Side-chain swaps in a nanobody against an HTH iclR-type domain

A loop phenylalanine is the landmark of this site on the target, an HTH iclR-type domain-containing protein. Hydrophobic side chains of the nanobody binder gather around its ring. All structures here are computed, and each change in binding reflects how a predictive model scores the interface, with nothing measured.

Target sequence: MRKDKVQNLVKIVKCLKQSEEGWLWIREIARRTKLHHKTVSRLINTHLSMFVDIQKFEPFNVQMVRIKPGTDINGIFRFLSVMEKIGSEKK

Starting nanobody: QLQLVESGGGLVQAGGSLRLSCTASGSVVLMGWFRQGPGKEREFVAVINWGTGSTYYVDSVKGRFTISRDNAKNTLYLQMNSLKSEDTAVYYCAADVVATGYRNYWGKGTRVTVSS

Predicted starting complex, target first:
Amino acid sequence: MRKDKVQNLVKIVKCLKQSEEGWLWIREIARRTKLHHKTVSRLINTHLSMFVDIQKFEPFNVQMVRIKPGTDINGIFRFLSVMEKIGSEKK
Amino acid sequence: QLQLVESGGGLVQAGGSLRLSCTASGSVVLMGWFRQGPGKEREFVAVINWGTGSTYYVDSVKGRFTISRDNAKNTLYLQMNSLKSEDTAVYYCAADVVATGYRNYWGKGTRVTVSS
């Protein structure tokens, strides 16, 4: 996994961690991480889906994300570190 | 069952200010305000993420309206400043909780009339 992608994933996880077990909408994450909301959505769905809950909330018609309750957050960071290392070693 | 109790509507002169309140009977994830003006469809006004305090507004009220919360009272506020005749509407408090399906919680609405 490329270093810049790993850096963006770390930003997203740190943002979600700061919300404790609370929900954030995609544009809130995008604002806090200074990433485009489409990039945030893509990275969450492609690389973090096993660690997060994603739900649509009514009546405001927004999708929101939280780290699954009981998740080892440091385990997420270790996972991302391993994925970066594997990408480096393949070269 | 979540209950939402609104207050603070009334008659106000253009350029004036008004504060709406909405008290929730239980835990929420999002709370916010919608409004419906005469002959118009209901429109979004503002929302707050209850856990983080993050807010979002429709463009027409930015800089004039402030959404806020008081966690201790489980109460949502809408401070409306620099009111215009176009702000005349019934204002509805709305809330969402952790959904396992479709859930909508609405107050009964409070009328705001802005006279010129």
């Amino acid at each position: 996994m490329r270093k810049d992608k790993v850096q963006n994933l770390v930003k997203i996880v740190k943002c979600l961690k700061q919300s404790e077990e609370g929900w954030l909408w995609i544009r809130e994450i995008a604002r806090r991480t200074k990433l485009h909301h489409k990039t945030v959505s893509r990275l969450i769905n492609t690389h973090l889906s096993m660690f997060v809950d994603i739900q649509k909330f009514e009546p405001f018609n927004v999708q929101m994300v939280r780290i699954k309750p009981g998740t080892d957050i440091n385990g997420i960071f270790r996972f991302l570190s391993v994925m970066e290392k594997i990408g480096s070693e393949k070269k | 069952q979540l209950q939402l109790v609104e207050s603070g509507g009334g008659l106000v002169q253009a350029g004036g200010s008004l504060r709406l309140s909405c008290t929730a009977s239980g835990s929420v994830v999002l709370m916010g305000w919608f409004r419906q003006g005469p002959g118009k469809e209901r429109e979004f006004v503002a929302v707050i993420n209850w856990g983080t305090g993050s807010t979002y507004y429709v463009d027409s009220v930015k800089g004039r309206f402030t959404i806020s919360r008081d966690n201790a009272k489980n109460t949502l506020y809408l401070q409306m400043n620099s009111l215009k005749s176009e702000d005349t509407a019934v204002y509805y408090c709305a809330a969402d909780v952790v959904a396992t399906g479709y859930r909508n919680y609405w107050g009964k609405g409070t009328r705001v009339t802005v006279s010129s």

Numbering runs sequentially along each chain and follows no antibody scheme. The landmark is target F60, which meets binder L30, F34, F44, V47 and A94. Every swap is made in the binder, on the template, meaning the best design so far.

Round 1. D96T changes a CDR3 aspartate that lies against target F57 and E58 and hydrogen-bonds to the E58 backbone. The calculation strongly favors the swap, and it enters the template. Threonine keeps the backbone bond and the F57 contact, while binder Y102 shifts from target E58 to W23, Q55 and F57. Removing a negative charge beside E58, with little change in size, probably relieves repulsion.

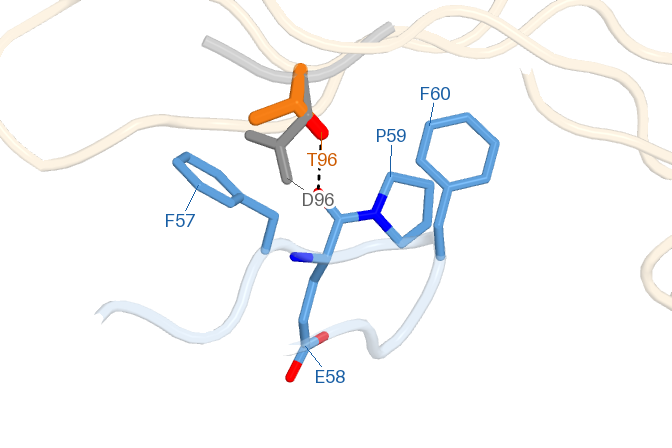
D96T beside target F57, E58, P59 and F60, with the old side chain gray, the new one orange and target residues blue. The close-ups each come from a single predicted structure, whose polar contacts are dashed; some don't hold up in repeat predictions, and the text doesn't count them.

Round 2. V98Y replaces a CDR3 valine that has no consistent target contact in the current template. It is predicted to boost binding and is carried forward. Tyrosine rests on target W23 and F57, and binder Y102 trades target W23 for E58. The larger ring likely reaches aromatic surface that valine cannot cover.

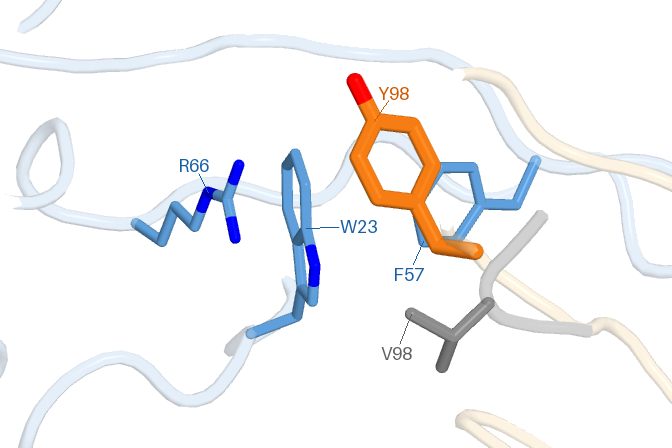
V98Y with target W23, F57 and R66.

Round 3. L30V shortens a CDR1 leucine nestled among target W25, F57, F60 and M64. The variant is far inferior by the score, so leucine stays. Valine retains the other partners but loses W25, suggesting that leucine's length is needed to span this hydrophobic patch.

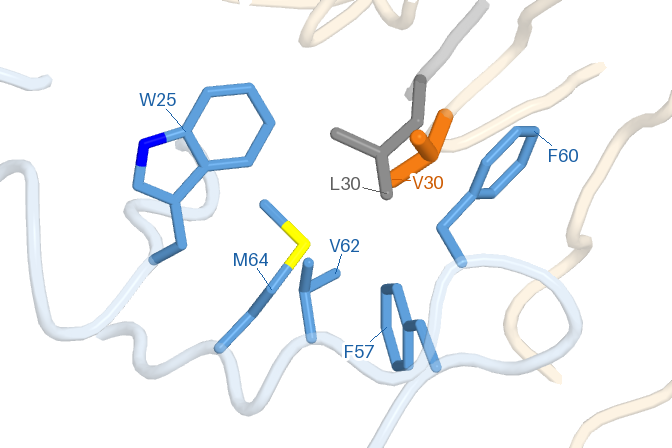
L30V among target W25, F57, F60 and M64.

Round 4. T52N alters a CDR2 threonine that touches and hydrogen-bonds to target E28. The predicted effect is negative, and the template stands. Asparagine only grazes target L24, E28 and R32. Its amide apparently cannot reproduce the bonding geometry of the threonine hydroxyl.

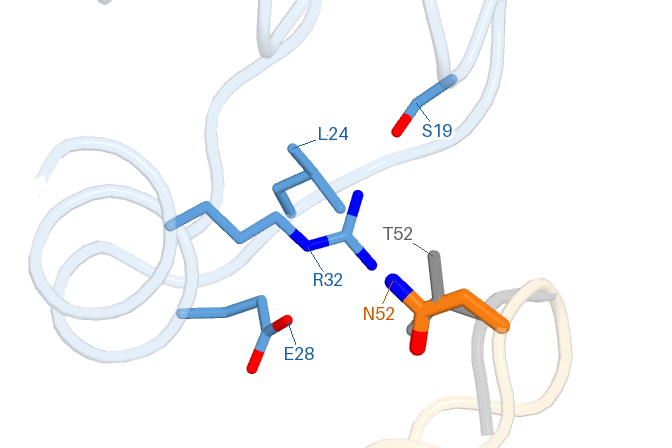
T52N near target L24, E28 and R32.

Round 5. S54G and Y98V come together. In CDR2, S54 contacts target W25 and hydrogen-bonds to E28 and R31, while Y98 covers target W23 and F57. The pair is disfavored by the calculation and dropped. Glycine loses the hydrogen bonds and valine finds no lasting partner, so either loss could be responsible.

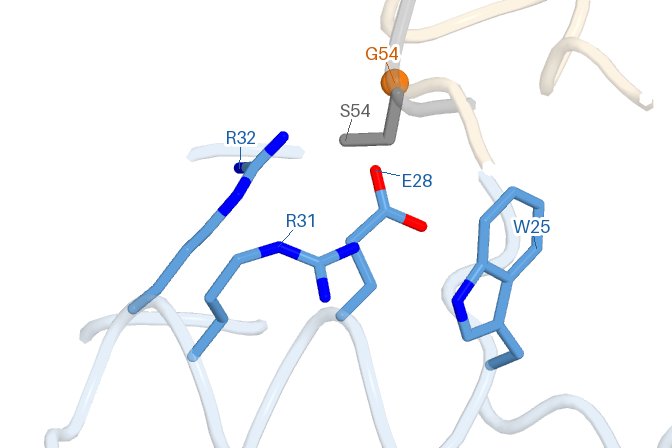
S54G with target W25, E28 and R31.

Round 6. V29K puts lysine in place of a CDR1 valine that sits against target W23 and F57. This is predicted to diminish binding sharply, and valine remains. The model cannot place the variant reliably. A long, charged side chain is plausibly a poor match for this nonpolar spot.

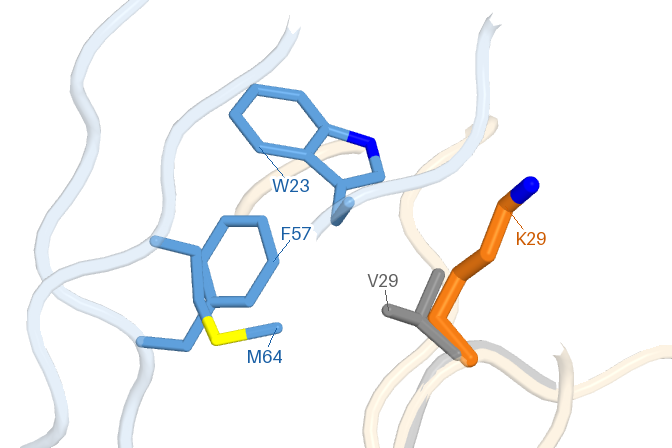
V29K laid onto the template's pose, with target W23, F57 and M64.

Round 7. N49D is paired with Y102P. At the start of CDR2, N49 touches target W25 and hydrogen-bonds to E28 and the W23 backbone; in CDR3, Y102 meets target Q55, F57 and E58. The variant is inferior by the score and is set aside. Aspartate loses both bonds, proline keeps Q55 and F57, and binder V29 and L30 lose some packing. An acid in place of a hydrogen-bond donor near E28 is a reasonable suspect, though the pairing prevents a firm assignment.

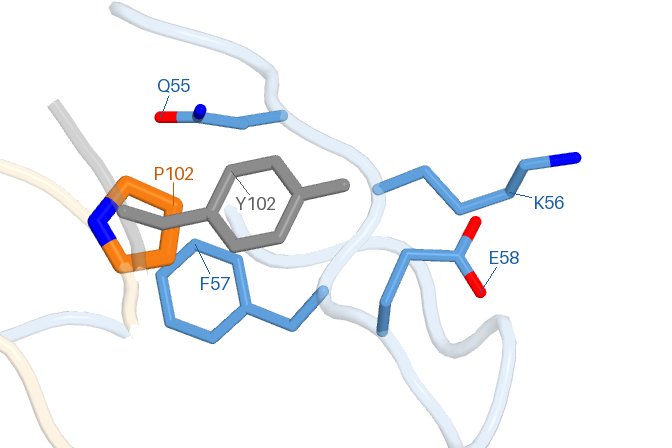
Y102P alongside target Q55, F57 and E58.

Round 8. T55F and T96Y introduce two rings. T55, just beyond the CDR2 turn, only brushes target W25, whereas T96 holds target F57 and the E58 backbone. The calculation strongly disfavors the combination, and neither swap is kept. No dependable pose emerges. Crowding is possible, but there are no contacts to show which ring might cause it.

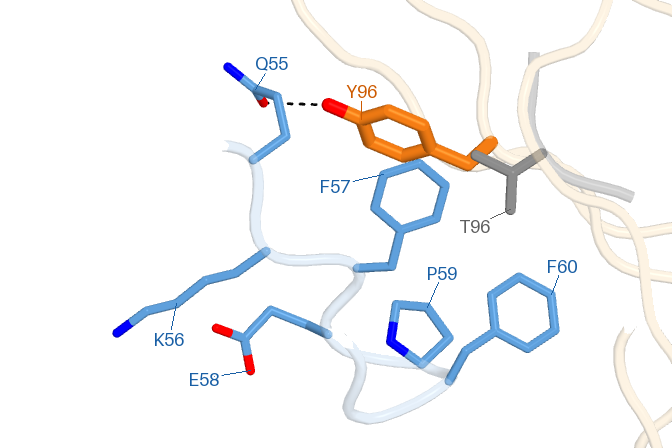
T96Y with target residues Q55 through F60.

Round 9. A94F enlarges the alanine at the base of CDR3 that touches target F60. The predicted effect is large and negative, leaving the template unchanged. The binding pose becomes uncertain. Alanine probably leaves a hollow for the target's ring that a binder phenylalanine would fill.

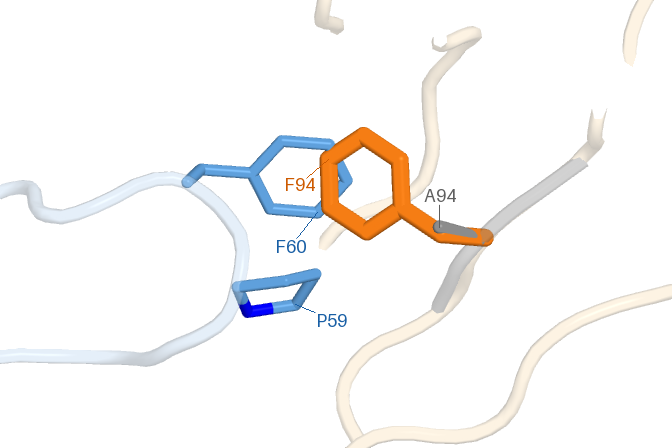
A94F overlaid on the template's pose, with target P59 and F60.

Round 10. T96L exchanges the threonine at target F57 and the E58 backbone for leucine. By the score it is far inferior, and T96 is retained. The model settles on no clear arrangement. Leucine is uncharged too, so threonine's advantage likely also involves its compact shape or its hydroxyl.

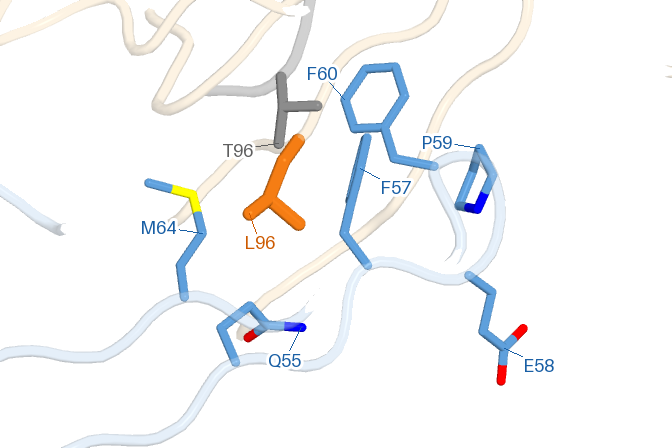
T96L near target F57, E58, P59 and F60.

Round 11. V47L accompanies T96L. Framework residue V47 lies against target W25 and F60, and T96 against F57 and the E58 backbone. Together the swaps are predicted to diminish binding greatly, and both are discarded. L47 keeps its partners, but L96 lacks the backbone bond, and binder V29 and L30 lose target F57 and F60, respectively. T96L alone already carries a large penalty, so V47L shows only that it offers no rescue.

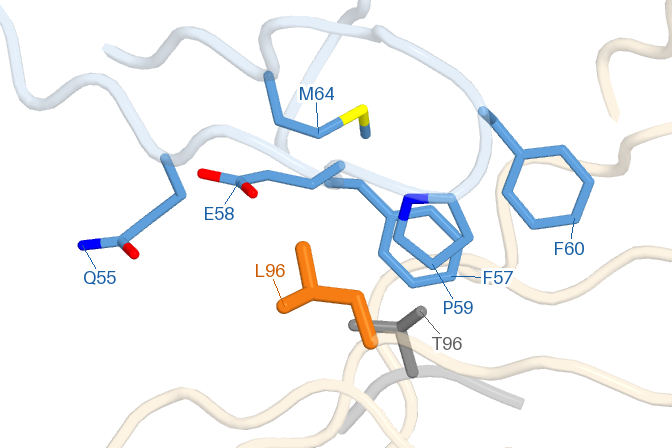
T96L in the double swap, with target F57, E58, F60 and M64.

Round 12. N49W replaces the asparagine that contacts target W25 and bonds to E28 and the W23 backbone. It is heavily disfavored by the calculation and goes no further. No trustworthy pose results. The indole is probably too bulky for a position where a small amide links two polar partners.

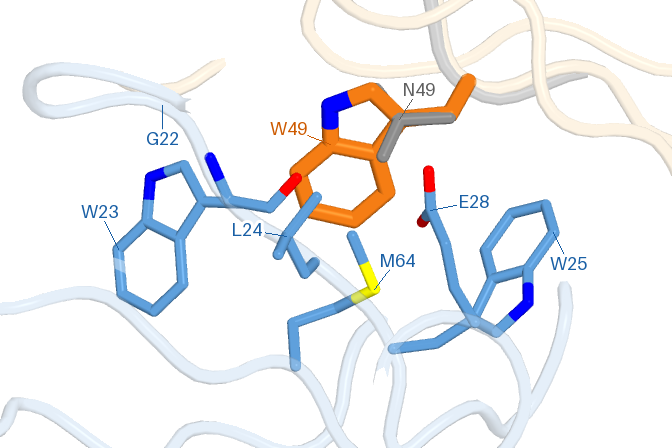
N49W laid onto the template's pose, with target W23, L24, W25 and E28.

Round 13. I48L and Y98L change a framework isoleucine that scarcely reaches target W25 and the tyrosine on target W23 and F57. Their predicted effect is negative, so the template holds. Both leucines keep the previous partners, and the contacts therefore do not explain the result. A flat ring may suit position 98 better, but I48L could also contribute.

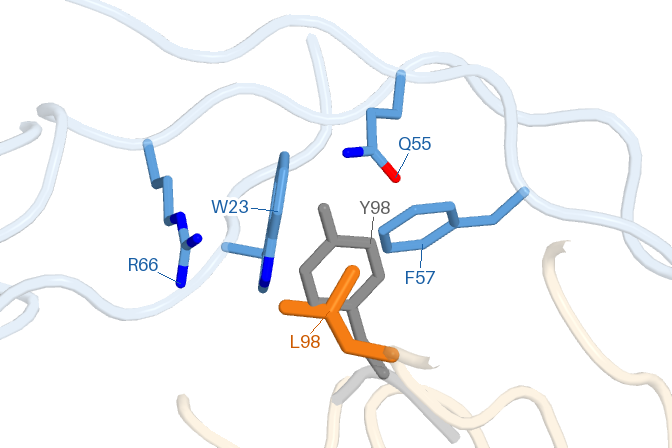
Y98L with target W23, Q55, F57 and R66.

Round 14. N49K brings a positive charge to the position that touches target W25 and bridges the W23 backbone and E28. The variant is markedly inferior by the score, and asparagine stays. Although lysine could in principle pair with E28, the model finds no reliable placement. Size and hydrogen-bond geometry seem to matter more here than complementary charge.

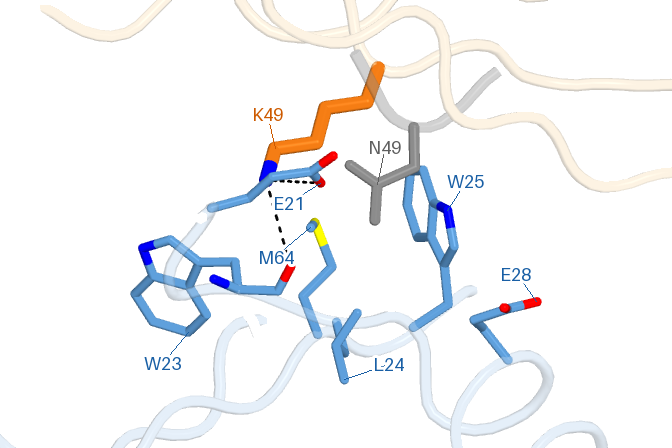
N49K beside target W23, W25 and E28.

Round 15. S54D is combined with Y102P. S54 touches target W25 and bonds to E28 and R31, and Y102 lies along target Q55, F57 and E58. The calculation favors the pair, and both join the template. D54 forms a salt bridge with target R31 and a hydrogen bond to W25, despite sitting near the like charge of E28. P102 keeps target Q55 and F57, while binder V29, Y98 and N104 gain target M64, Q55 and E58, respectively. The salt bridge may outweigh the repulsion and proline may stiffen CDR3, but neither swap is tested alone.

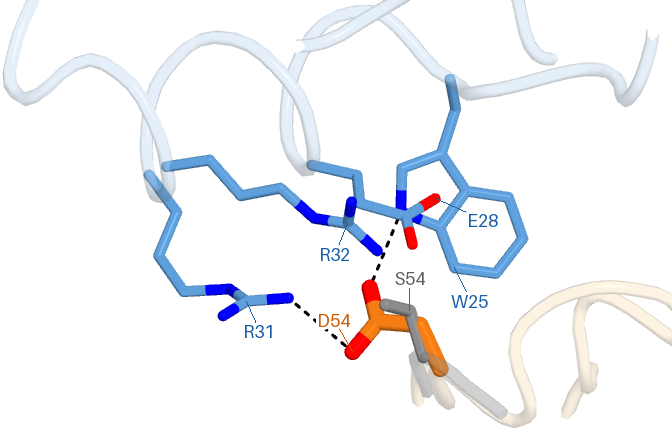
S54D with target W25, E28, R31 and R32.

Round 16. V29N and D54A alter the valine on target W23, F57 and M64 and the aspartate bonded to target W25 and R31. The pair is predicted to diminish binding steeply and is not adopted. The pose is unresolved. Asparagine brings polarity to a hydrophobic patch and alanine cannot form a salt bridge, so both could be costly.

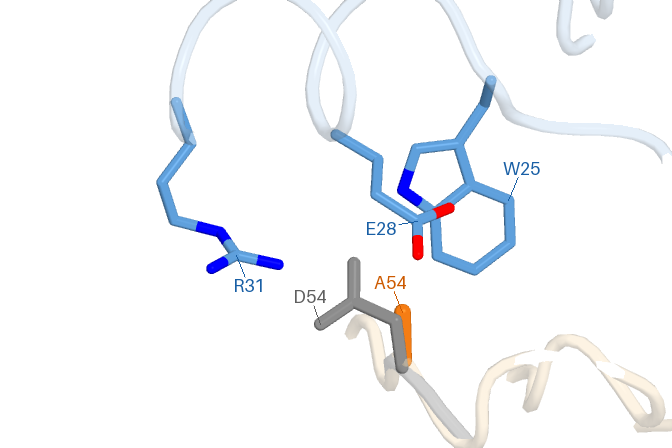
D54A overlaid on the template's pose, with target W25, E28 and R31.

Round 17. D54S and Y98I replace the aspartate paired with target R31 and the tyrosine that now touches target W23, Q55, F57 and R66. The predicted effect is strongly negative, and the template is kept. Serine lies against W25 and E28 without the salt bridge or the W25 hydrogen bond, and isoleucine reaches only W23 and F57. Binder V29 also loses target M64. Losses at both positions probably add up, in unknown proportions.

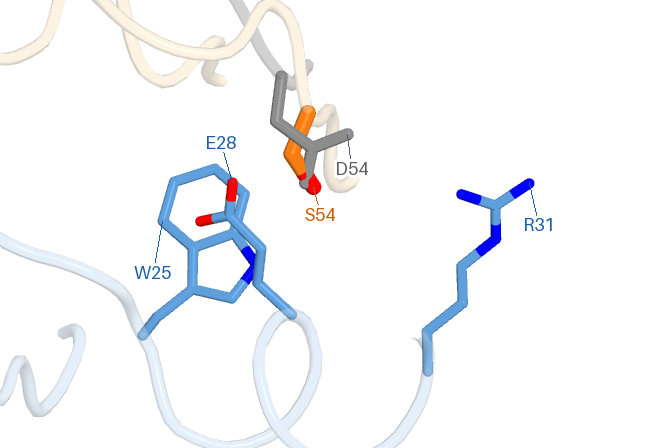
D54S near target W25, E28 and R31.

Round 18. T96Y, now on its own, replaces the threonine that contacts target F57 and bonds to the E58 backbone. It is strongly disfavored by the calculation, so threonine remains. Tyrosine touches F57 and E58 but bonds to the target K56 backbone instead. Binder V29, A94 and P102 lose target M64, F60 and F57, respectively, which suggests that the ring pushes its neighbors out of position.

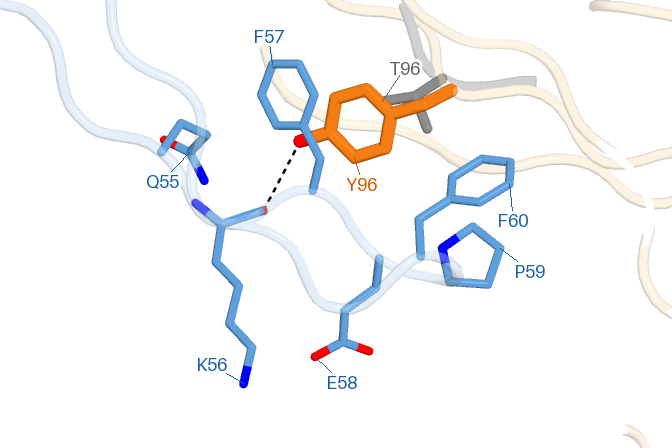
T96Y as a single swap, with target K56, F57, E58 and F60.

The best design of the series carries D96T, V98Y, S54D and Y102P. It is far superior to the start by the score, and its interface is modelled with confidence.

Final nanobody: QLQLVESGGGLVQAGGSLRLSCTASGSVVLMGWFRQGPGKEREFVAVINWGTGDTYYVDSVKGRFTISRDNAKNTLYLQMNSLKSEDTAVYYCAATVYATGPRNYWGKGTRVTVSS

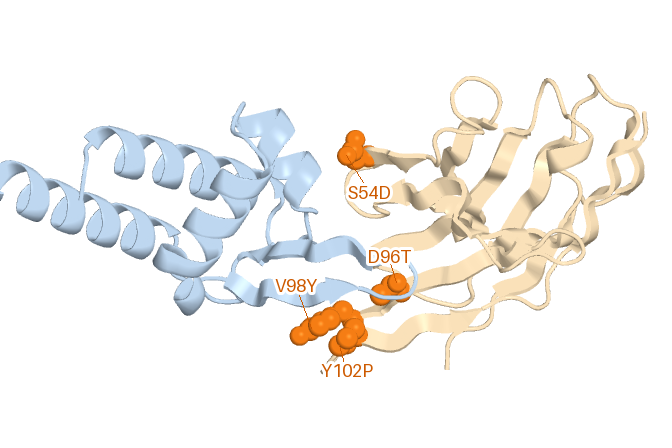
The whole final complex, with the target pale blue, the binder pale orange and the side chains that differ from the start as orange spheres.

The predictions favor a binder that forms a hydrophobic cradle around target P59 and F60, using L30, F34, F44, V47, A94 and W106. Within it they prefer leucine's reach at position 30 and a small residue at 94. For target W23 and F57, they favor a compact nonpolar side chain at binder position 29 and tyrosine at 98. At position 96 the preferred residue is threonine, which is small, neutral and bonded to the target E58 backbone.

On the polar side of the site, the calculation favors binder N49 and T52 as hydrogen-bond partners for target E28. It also favors binder D54 facing target R31, though only tested together with P102. The changes to avoid are added bulk at binder positions 49, 94 and 96, charge at 29 or 49, an acid at 96, and a shorter side chain at 30 or 98.